Designing a minibinder against Francisella thioredoxin

How does a small protein grip a surface made largely of loops? This site on Francisella thioredoxin mixes a tryptophan and other greasy side chains with exposed backbone, an arginine and an acidic stretch of helix. A binder has to cover the nonpolar parts while compensating any polar group it takes away from water. Every structure and binding outcome here comes from computation rather than experiment.

The target sequence: MSKCIDISDSQFQDEVINSSTPVVLDFWAPWCGPCKMITPILEQVAEHYGDKVKICKINIDDNEDTAMKFAVRGVPTLMIFKDGENKETKVGVVQKSQLISTVDKYL

The starting binder, 80 residues long: GIIFRALAFDADGNPAYFFITRRRARQFRNEDEIIEDFLESVDRVNARAVYFQALEEEYEELKRRLRERLSDRDLRIFDQ

Folding the sequences together gives this model.
Amino acid sequence: MSKCIDISDSQFQDEVINSSTPVVLDFWAPWCGPCKMITPILEQVAEHYGDKVKICKINIDDNEDTAMKFAVRGVPTLMIFKDGENKETKVGVVQKSQLISTVDKYL
Amino acid sequence: GIIFRALAFDADGNPAYFFITRRRARQFRNEDEIIEDFLESVDRVNARAVYFQALEEEYEELKRRLRERLSDRDLRIFDQ
């Protein structure tokens, strides 16, 4: 069953960097209305890829270290990681087709 | 914690929040650096409207200075 994984700063290395699949990492916050618009899109993308891609979410209110490390200054911010490296960064709401087109580059 | 945030809309109407935490703010040498960092974020998304709020009183002057710097851009500015 595919789903988005909520992670913390302490889980970032294992869940994102050490992942054997590409990872989509969503930086979000509870007070961020636009972040709610992206949630259903991420669920659909998770369903689309199944086990081929991992979808992670990290709450910046509770987890400042990762956001600071990657100079995240806005939410939502989506990053794609492949082989432990940040390959793509997109700030703001994205459409499902746009995200899939981007992720396909790193399969 | 977050001390300043802004809701920006790009030309397509897509929203994003930009924010500054106290930890981030303390890494800058002065307010000019904070302002430049924020302006880069606005320019990166090609923002057409910005709503911003200082969440702590000591940053109300930063808000005023940002309004001044944004006034020469092709965007609408709102504050709270």

The binder's second strand lies along a target loop, with Y17 and F19 making backbone hydrogen bonds to the target's V75 and R73. Its first two helices bring charged side chains alongside. Each variant is built on the running best and compared with it, and substitutions always refer to the binder.

Problem: In which direction, if any, does F19Y/R24E move binding?

Solution: Neither way, by prediction, so the start remains the running best. On the second strand, Y19 keeps most of the phenylalanine's contacts, including target W31 and I60, and adds a hydrogen bond to the target's V72 backbone. In the first helix, E24 turns a repulsion with target R73 into a salt bridge. Binder P15, however, loses target V93, so gains and losses may cancel.

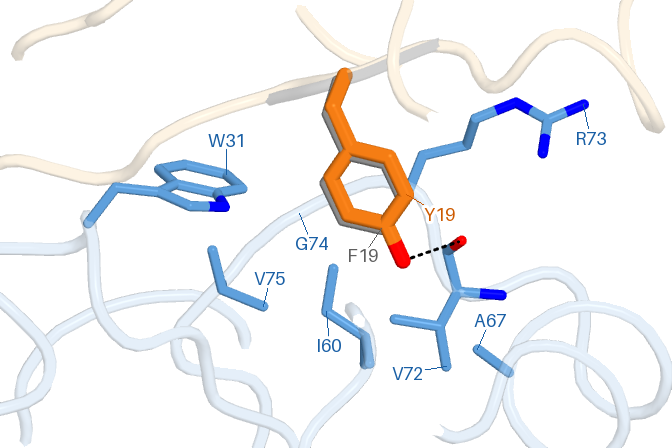
F19Y beside target W31, I60 and V72 to V75, with the old side chain gray, the new one orange and target residues blue. Dashes in these pictures mark polar contacts in a single prediction; only those that persist from model to model count as bonds in the text.

Problem: Is F19E/R24K better, worse or the same as the running best?

Solution: Far worse, as modelled, and no reliable binding arrangement emerges. K24 preserves the positive charge near target R73, whereas E19 puts a carboxylate where a ring lay against target W31, I60 and V75. The cost of burying that charge is the likelier cause.

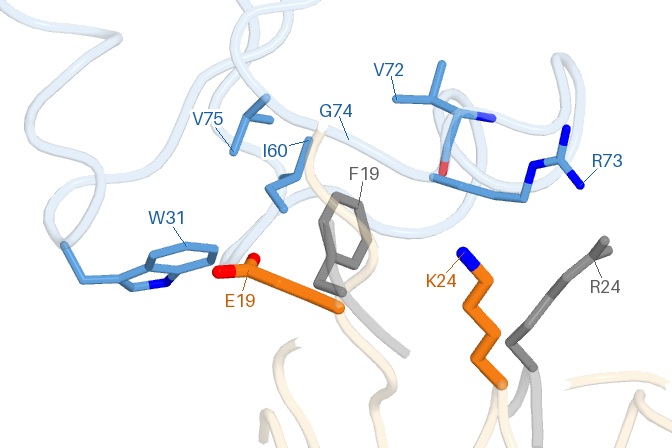
F19E/R24K laid onto the earlier design's pose, near target W31, I60 and V72 to V75.

Problem: Does F18Q/Q27E raise binding?

Solution: It doesn't; predicted binding falls, and the binder's placement becomes uncertain. The strand residue F18 covered target G74 and V91, while Q27 in the first helix only grazed target M68. Glutamine may be too polar to replace the ring, though the added charge could also contribute.

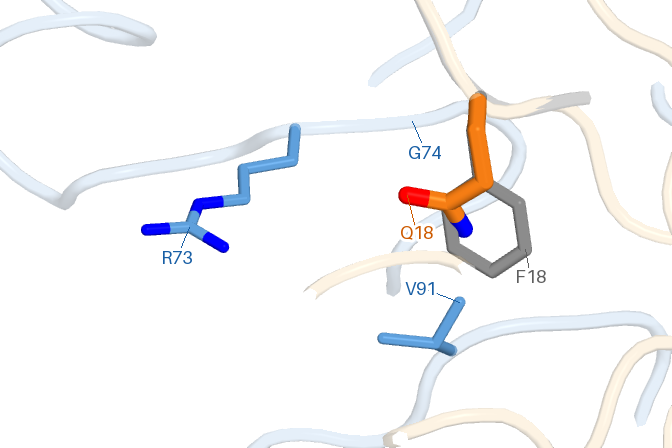
F18Q with target R73, G74 and V91.

Problem: Does I2V/E40R bind more tightly than the running best?

Solution: Yes, it is predicted to, and both substitutions carry forward. In the opening loop, the smaller V2 still touches target W31. In the second helix, R40 gives up the glutamate's salt bridge to target R73 and finds no lasting partner. Binder R44 no longer sits near that arginine, which may ease repulsion, but the contacts do not clearly explain the gain.

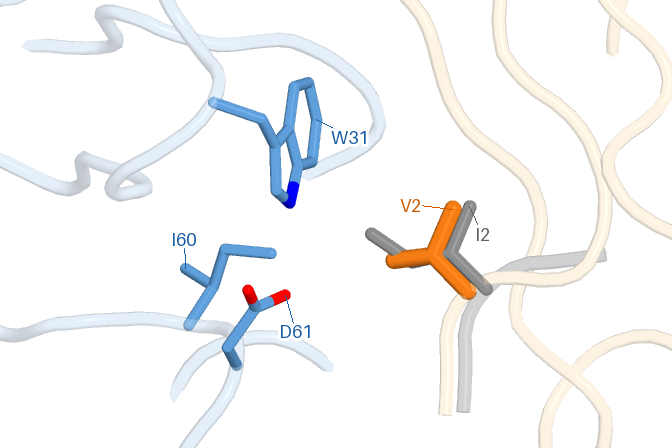
I2V with target W31, I60 and D61.

Problem: Is binding impaired by F18Y/F19A?

Solution: Yes, severely in the prediction, which finds no dependable pose. Y18 adds a hydroxyl to the ring that lay over target G74 and V91. A19 leaves only a methyl group to cover target W31, I60 and V75, and that lost nonpolar surface is probably the larger problem.

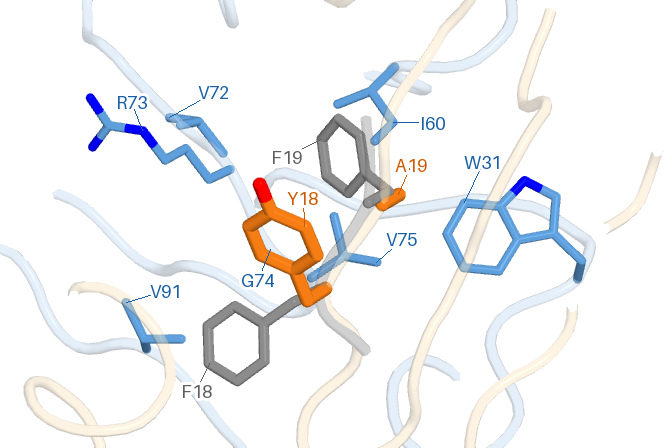
F18Y/F19A with target W31, I60, V72 to V75 and V91.

Problem: Which way does L7I/A16R shift binding?

Solution: Sharply downward, by computation, with no trustworthy complex. L7 on the first strand just brushed target P34, and A16 on the second sat lightly against target P34, V75, V91 and G92. A long, charged arginine plausibly fits badly in that nonpolar space, although the altered branching at position 7 is not tested separately.

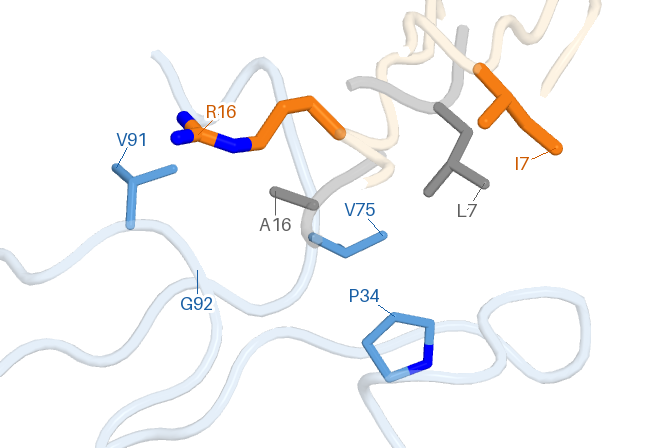
L7I/A16R with target P34, V75, V91 and G92.

Problem: Does P15L/S41Q come out better, worse or the same?

Solution: Much worse in the model, which cannot place the binder with confidence. P15 rested against target P34 and V93, while S41 in the second helix hardly reached target R73. Leucine is also nonpolar, so proline's compact shape or backbone rigidity may be what matters. Crowding by the longer Q41 is another possibility.

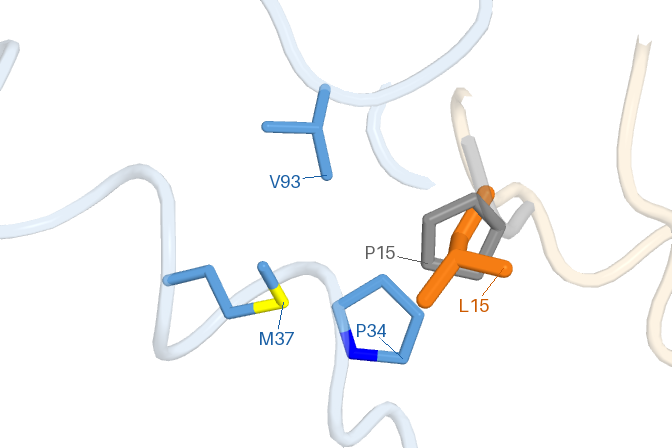
P15L with target P34, M37 and V93.

Problem: Is binding raised by R23H/D37Q?

Solution: No, it is expected to drop. In the first helix, H23 keeps contact with target M68 but loses target E64 and the salt bridge to target D65. In the second, Q37 holds target R73 with a neutral hydrogen bond in place of a salt bridge. Giving up these charge pairs probably explains the decline.

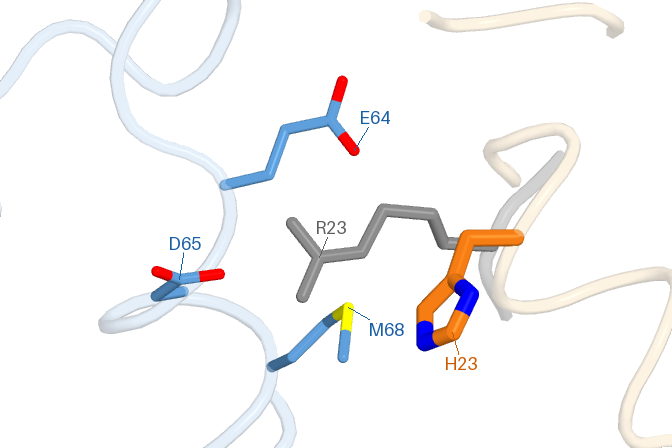
R23H with target E64, D65 and M68.

Problem: Does F19M/V45D hold the target more tightly?

Solution: No, far less tightly, according to the prediction. M19 retains the backbone bond and most of the ring's neighbours, though not target G74. In the second helix, D45 nearly loses the contact that valine made with target V91. A flexible chain may fill the ring's space poorly, and a carboxylate is a poor match for valine, so either could be responsible.

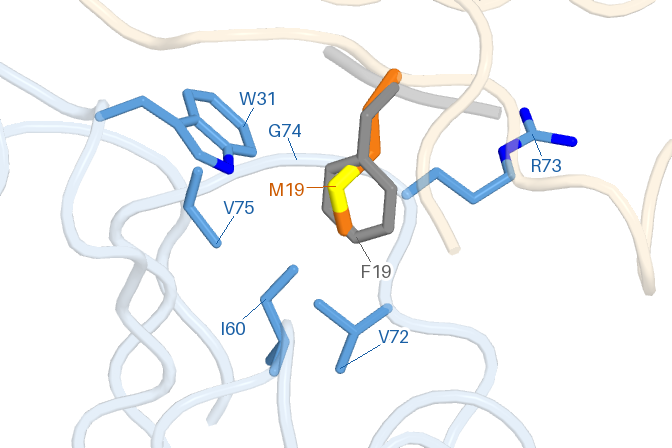
F19M with target W31, I60 and V72 to V75.

Problem: Does A16V/A49R impair binding?

Solution: Not at all; predicted binding is enhanced, and this variant becomes the running best. V16 sits firmly against target G74, V75 and G92, where alanine made only glancing contacts, although binder F18 loses target V91. Position 49, on the third strand, has no persistent target contact before or after. Better nonpolar filling by valine is the natural reading, but an indirect effect of R49 remains possible.

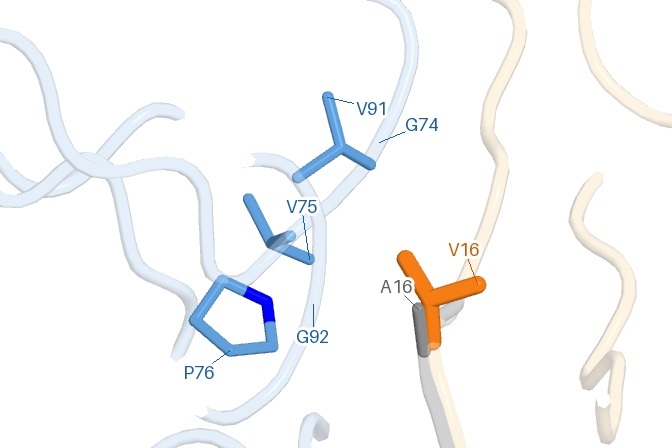
A16V with target G74, V75, P76, V91 and G92.

Problem: Does F19Y/R24M push binding up, down or neither?

Solution: The computed binding hardly moves, and the running best stays. Y19 keeps the backbone bond and most contacts, losing target V72. M24 still lies against target R73, now without a like charge. Binder F18 regains target V91, and T21 takes over from G1 in hydrogen bonding to target E64. Tyrosine again looks tolerable at position 19.

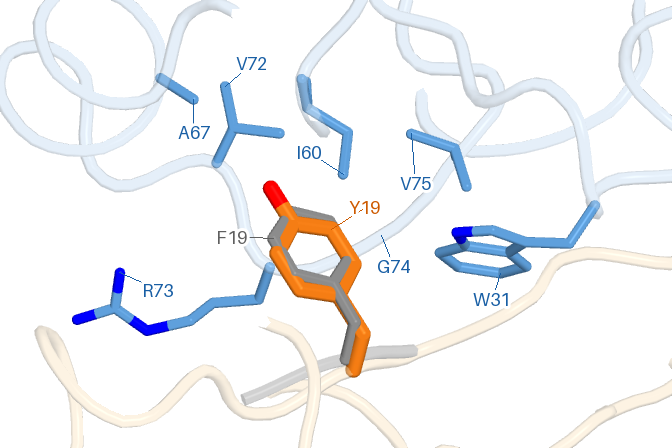
F19Y with target W31, I60, A67 and V72 to V75.

Problem: Is V2Q/R23Y better than the running best, worse or level?

Solution: Worse, as predicted. Q2 forms hydrogen bonds to target W31 and D61, which valine only skims in the running best. Y23 keeps target M68 but loses target E64 and the D65 salt bridge, while binder T21 and Q27 also lose contacts with that helix. The new hydrogen bonds apparently cannot make up for this.

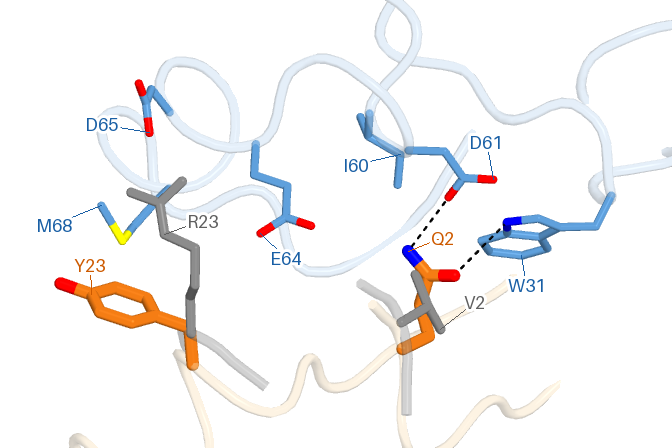
V2Q/R23Y with target W31, I60, D61, E64, D65 and M68.

Problem: Does V16Y/Y17I increase binding?

Solution: It doesn't; modelled binding is flat, and neither substitution is kept. Y16 hydrogen bonds to the target's G74 backbone and reaches target V91 in place of G92. I17 preserves the tyrosine's contacts with target W31, C32 and P34, and its backbone bond to V75. Meanwhile, binder P15 and F18 lose target V93 and G74, respectively. Position 16 evidently accepts some bulk, and position 17 seems not to need a ring.

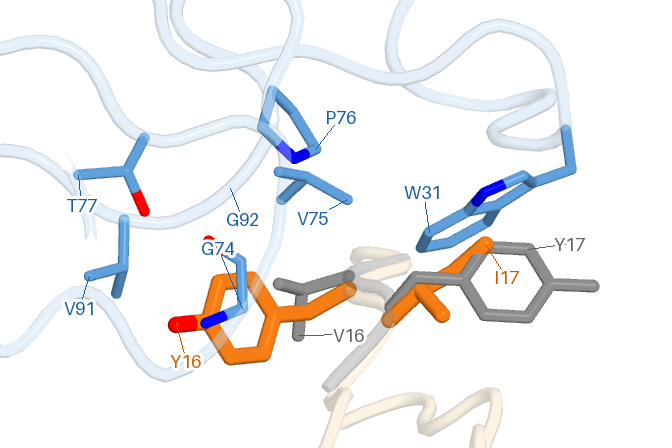
V16Y/Y17I with target W31, G74 to T77, V91 and G92.

Problem: Is the grip of F18H/R24S tighter than that of the running best?

Solution: No, it is predicted to be much looser. H18 leaves target G74 for W31 and forms the backbone bond to target V75 that normally belongs to position 17, suggesting that the strand has slipped. Binder P15 and V16 lose contacts too. S24 abandons target R73 and only brushes E64 and M68. Either substitution could drive this rearrangement.

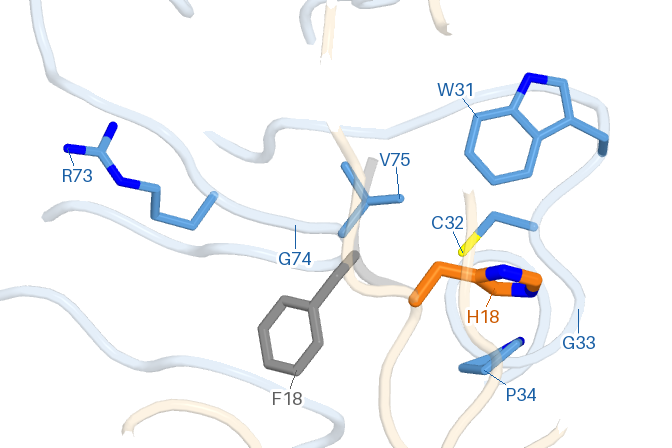
F18H with target W31 to P34 and R73 to V75.

Problem: Is binding harmed by Y17T/R24M?

Solution: No, the prediction improves, making this the new running best. T17 keeps target W31 and the backbone bond to V75 but releases C32 and P34. Binder L7 now meets target P34, and P15 gains target M37 and a backbone bond to V93, though G1 loses its bond to target E64. M24 touches target R73 without repelling it. A small, strand-favoring threonine may let its neighbours settle closer. R24M gave no net gain alongside F19Y, but neither substitution is tested alone.

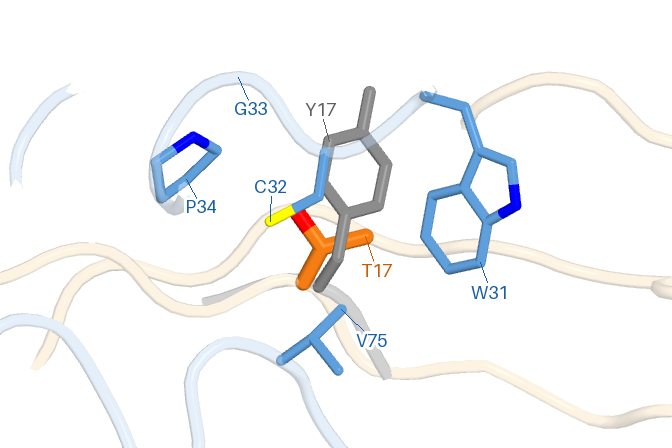
Y17T with target W31 to P34 and V75.

Problem: What direction does binding take with F18V/Q27M?

Solution: Downward, in the model. V18 scarcely reaches target G74, which the ring covered, and binder P15 loses its backbone bond to target V93. M27 touches target M68 just as glutamine did. Since valine is nonpolar too, the ring's size and flatness may be what is missing.

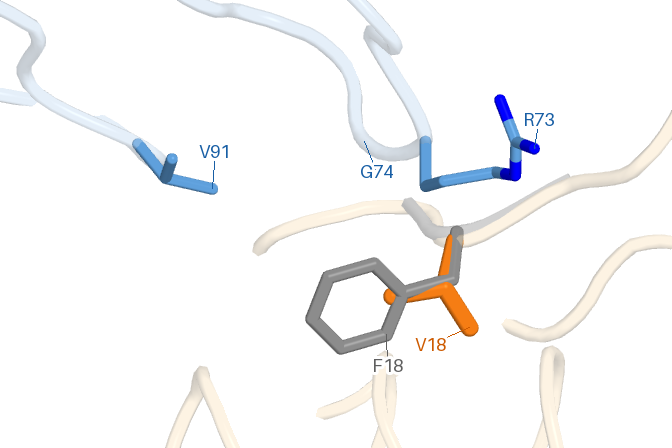
F18V with target R73, G74 and V91.

Problem: Is R23Q/D37E an improvement, a setback or a tie?

Solution: A predicted setback. E37 preserves the salt bridge to target R73. Q23 stays against target M68 but loses the salt bridge to D65, and binder T21 loses its hydrogen bond to target E64. With the charge pair at position 37 intact, suspicion falls mainly on the missing arginine.

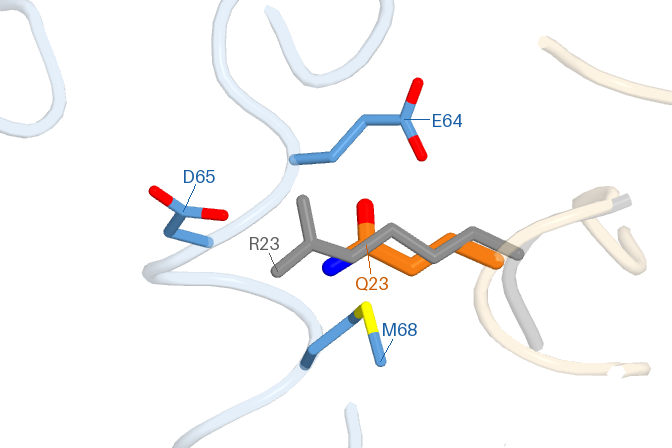
R23Q with target E64, D65 and M68.

The overall best design carries I2V/A16V/Y17T/R24M/E40R/A49R. It is predicted to bind far better than the start, with a confidently modelled interface.

Its sequence: GVIFRALAFDADGNPVTFFITRRMARQFRNEDEIIEDFLRSVDRVNARRVYFQALEEEYEELKRRLRERLSDRDLRIFDQ

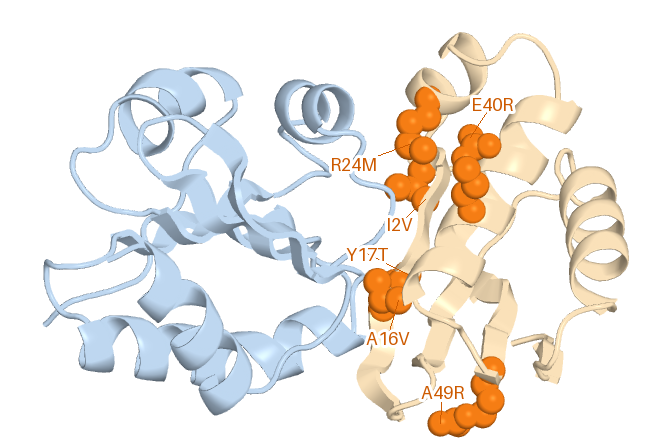
The final complex, with the target pale blue, the binder pale orange and side chains that differ from the start as orange spheres.

So what does this target want? The predictions favor a strand that pairs with the target's backbone, through binder positions 15, 17 and 19 to target V93, V75 and R73. They favor an aromatic ring at 19 against target W31 and I60, with tyrosine apparently tolerated, and phenylalanine at 18 over target G74. The rest of the strand does best with compact side chains: proline at 15, valine at 16 and threonine at 17.

Around the strand, the predictions favor arginine at 23 facing target D65, an acid at 37 and a neutral methionine at 24 beside target R73, and valine at 45 against target V91. Because the substitutions come in pairs, these individual preferences are inferences. The changes to avoid are those that accompany predicted losses: putting charge at 16, 19 or 45, removing the ring at 19, or replacing P15, F18 or R23.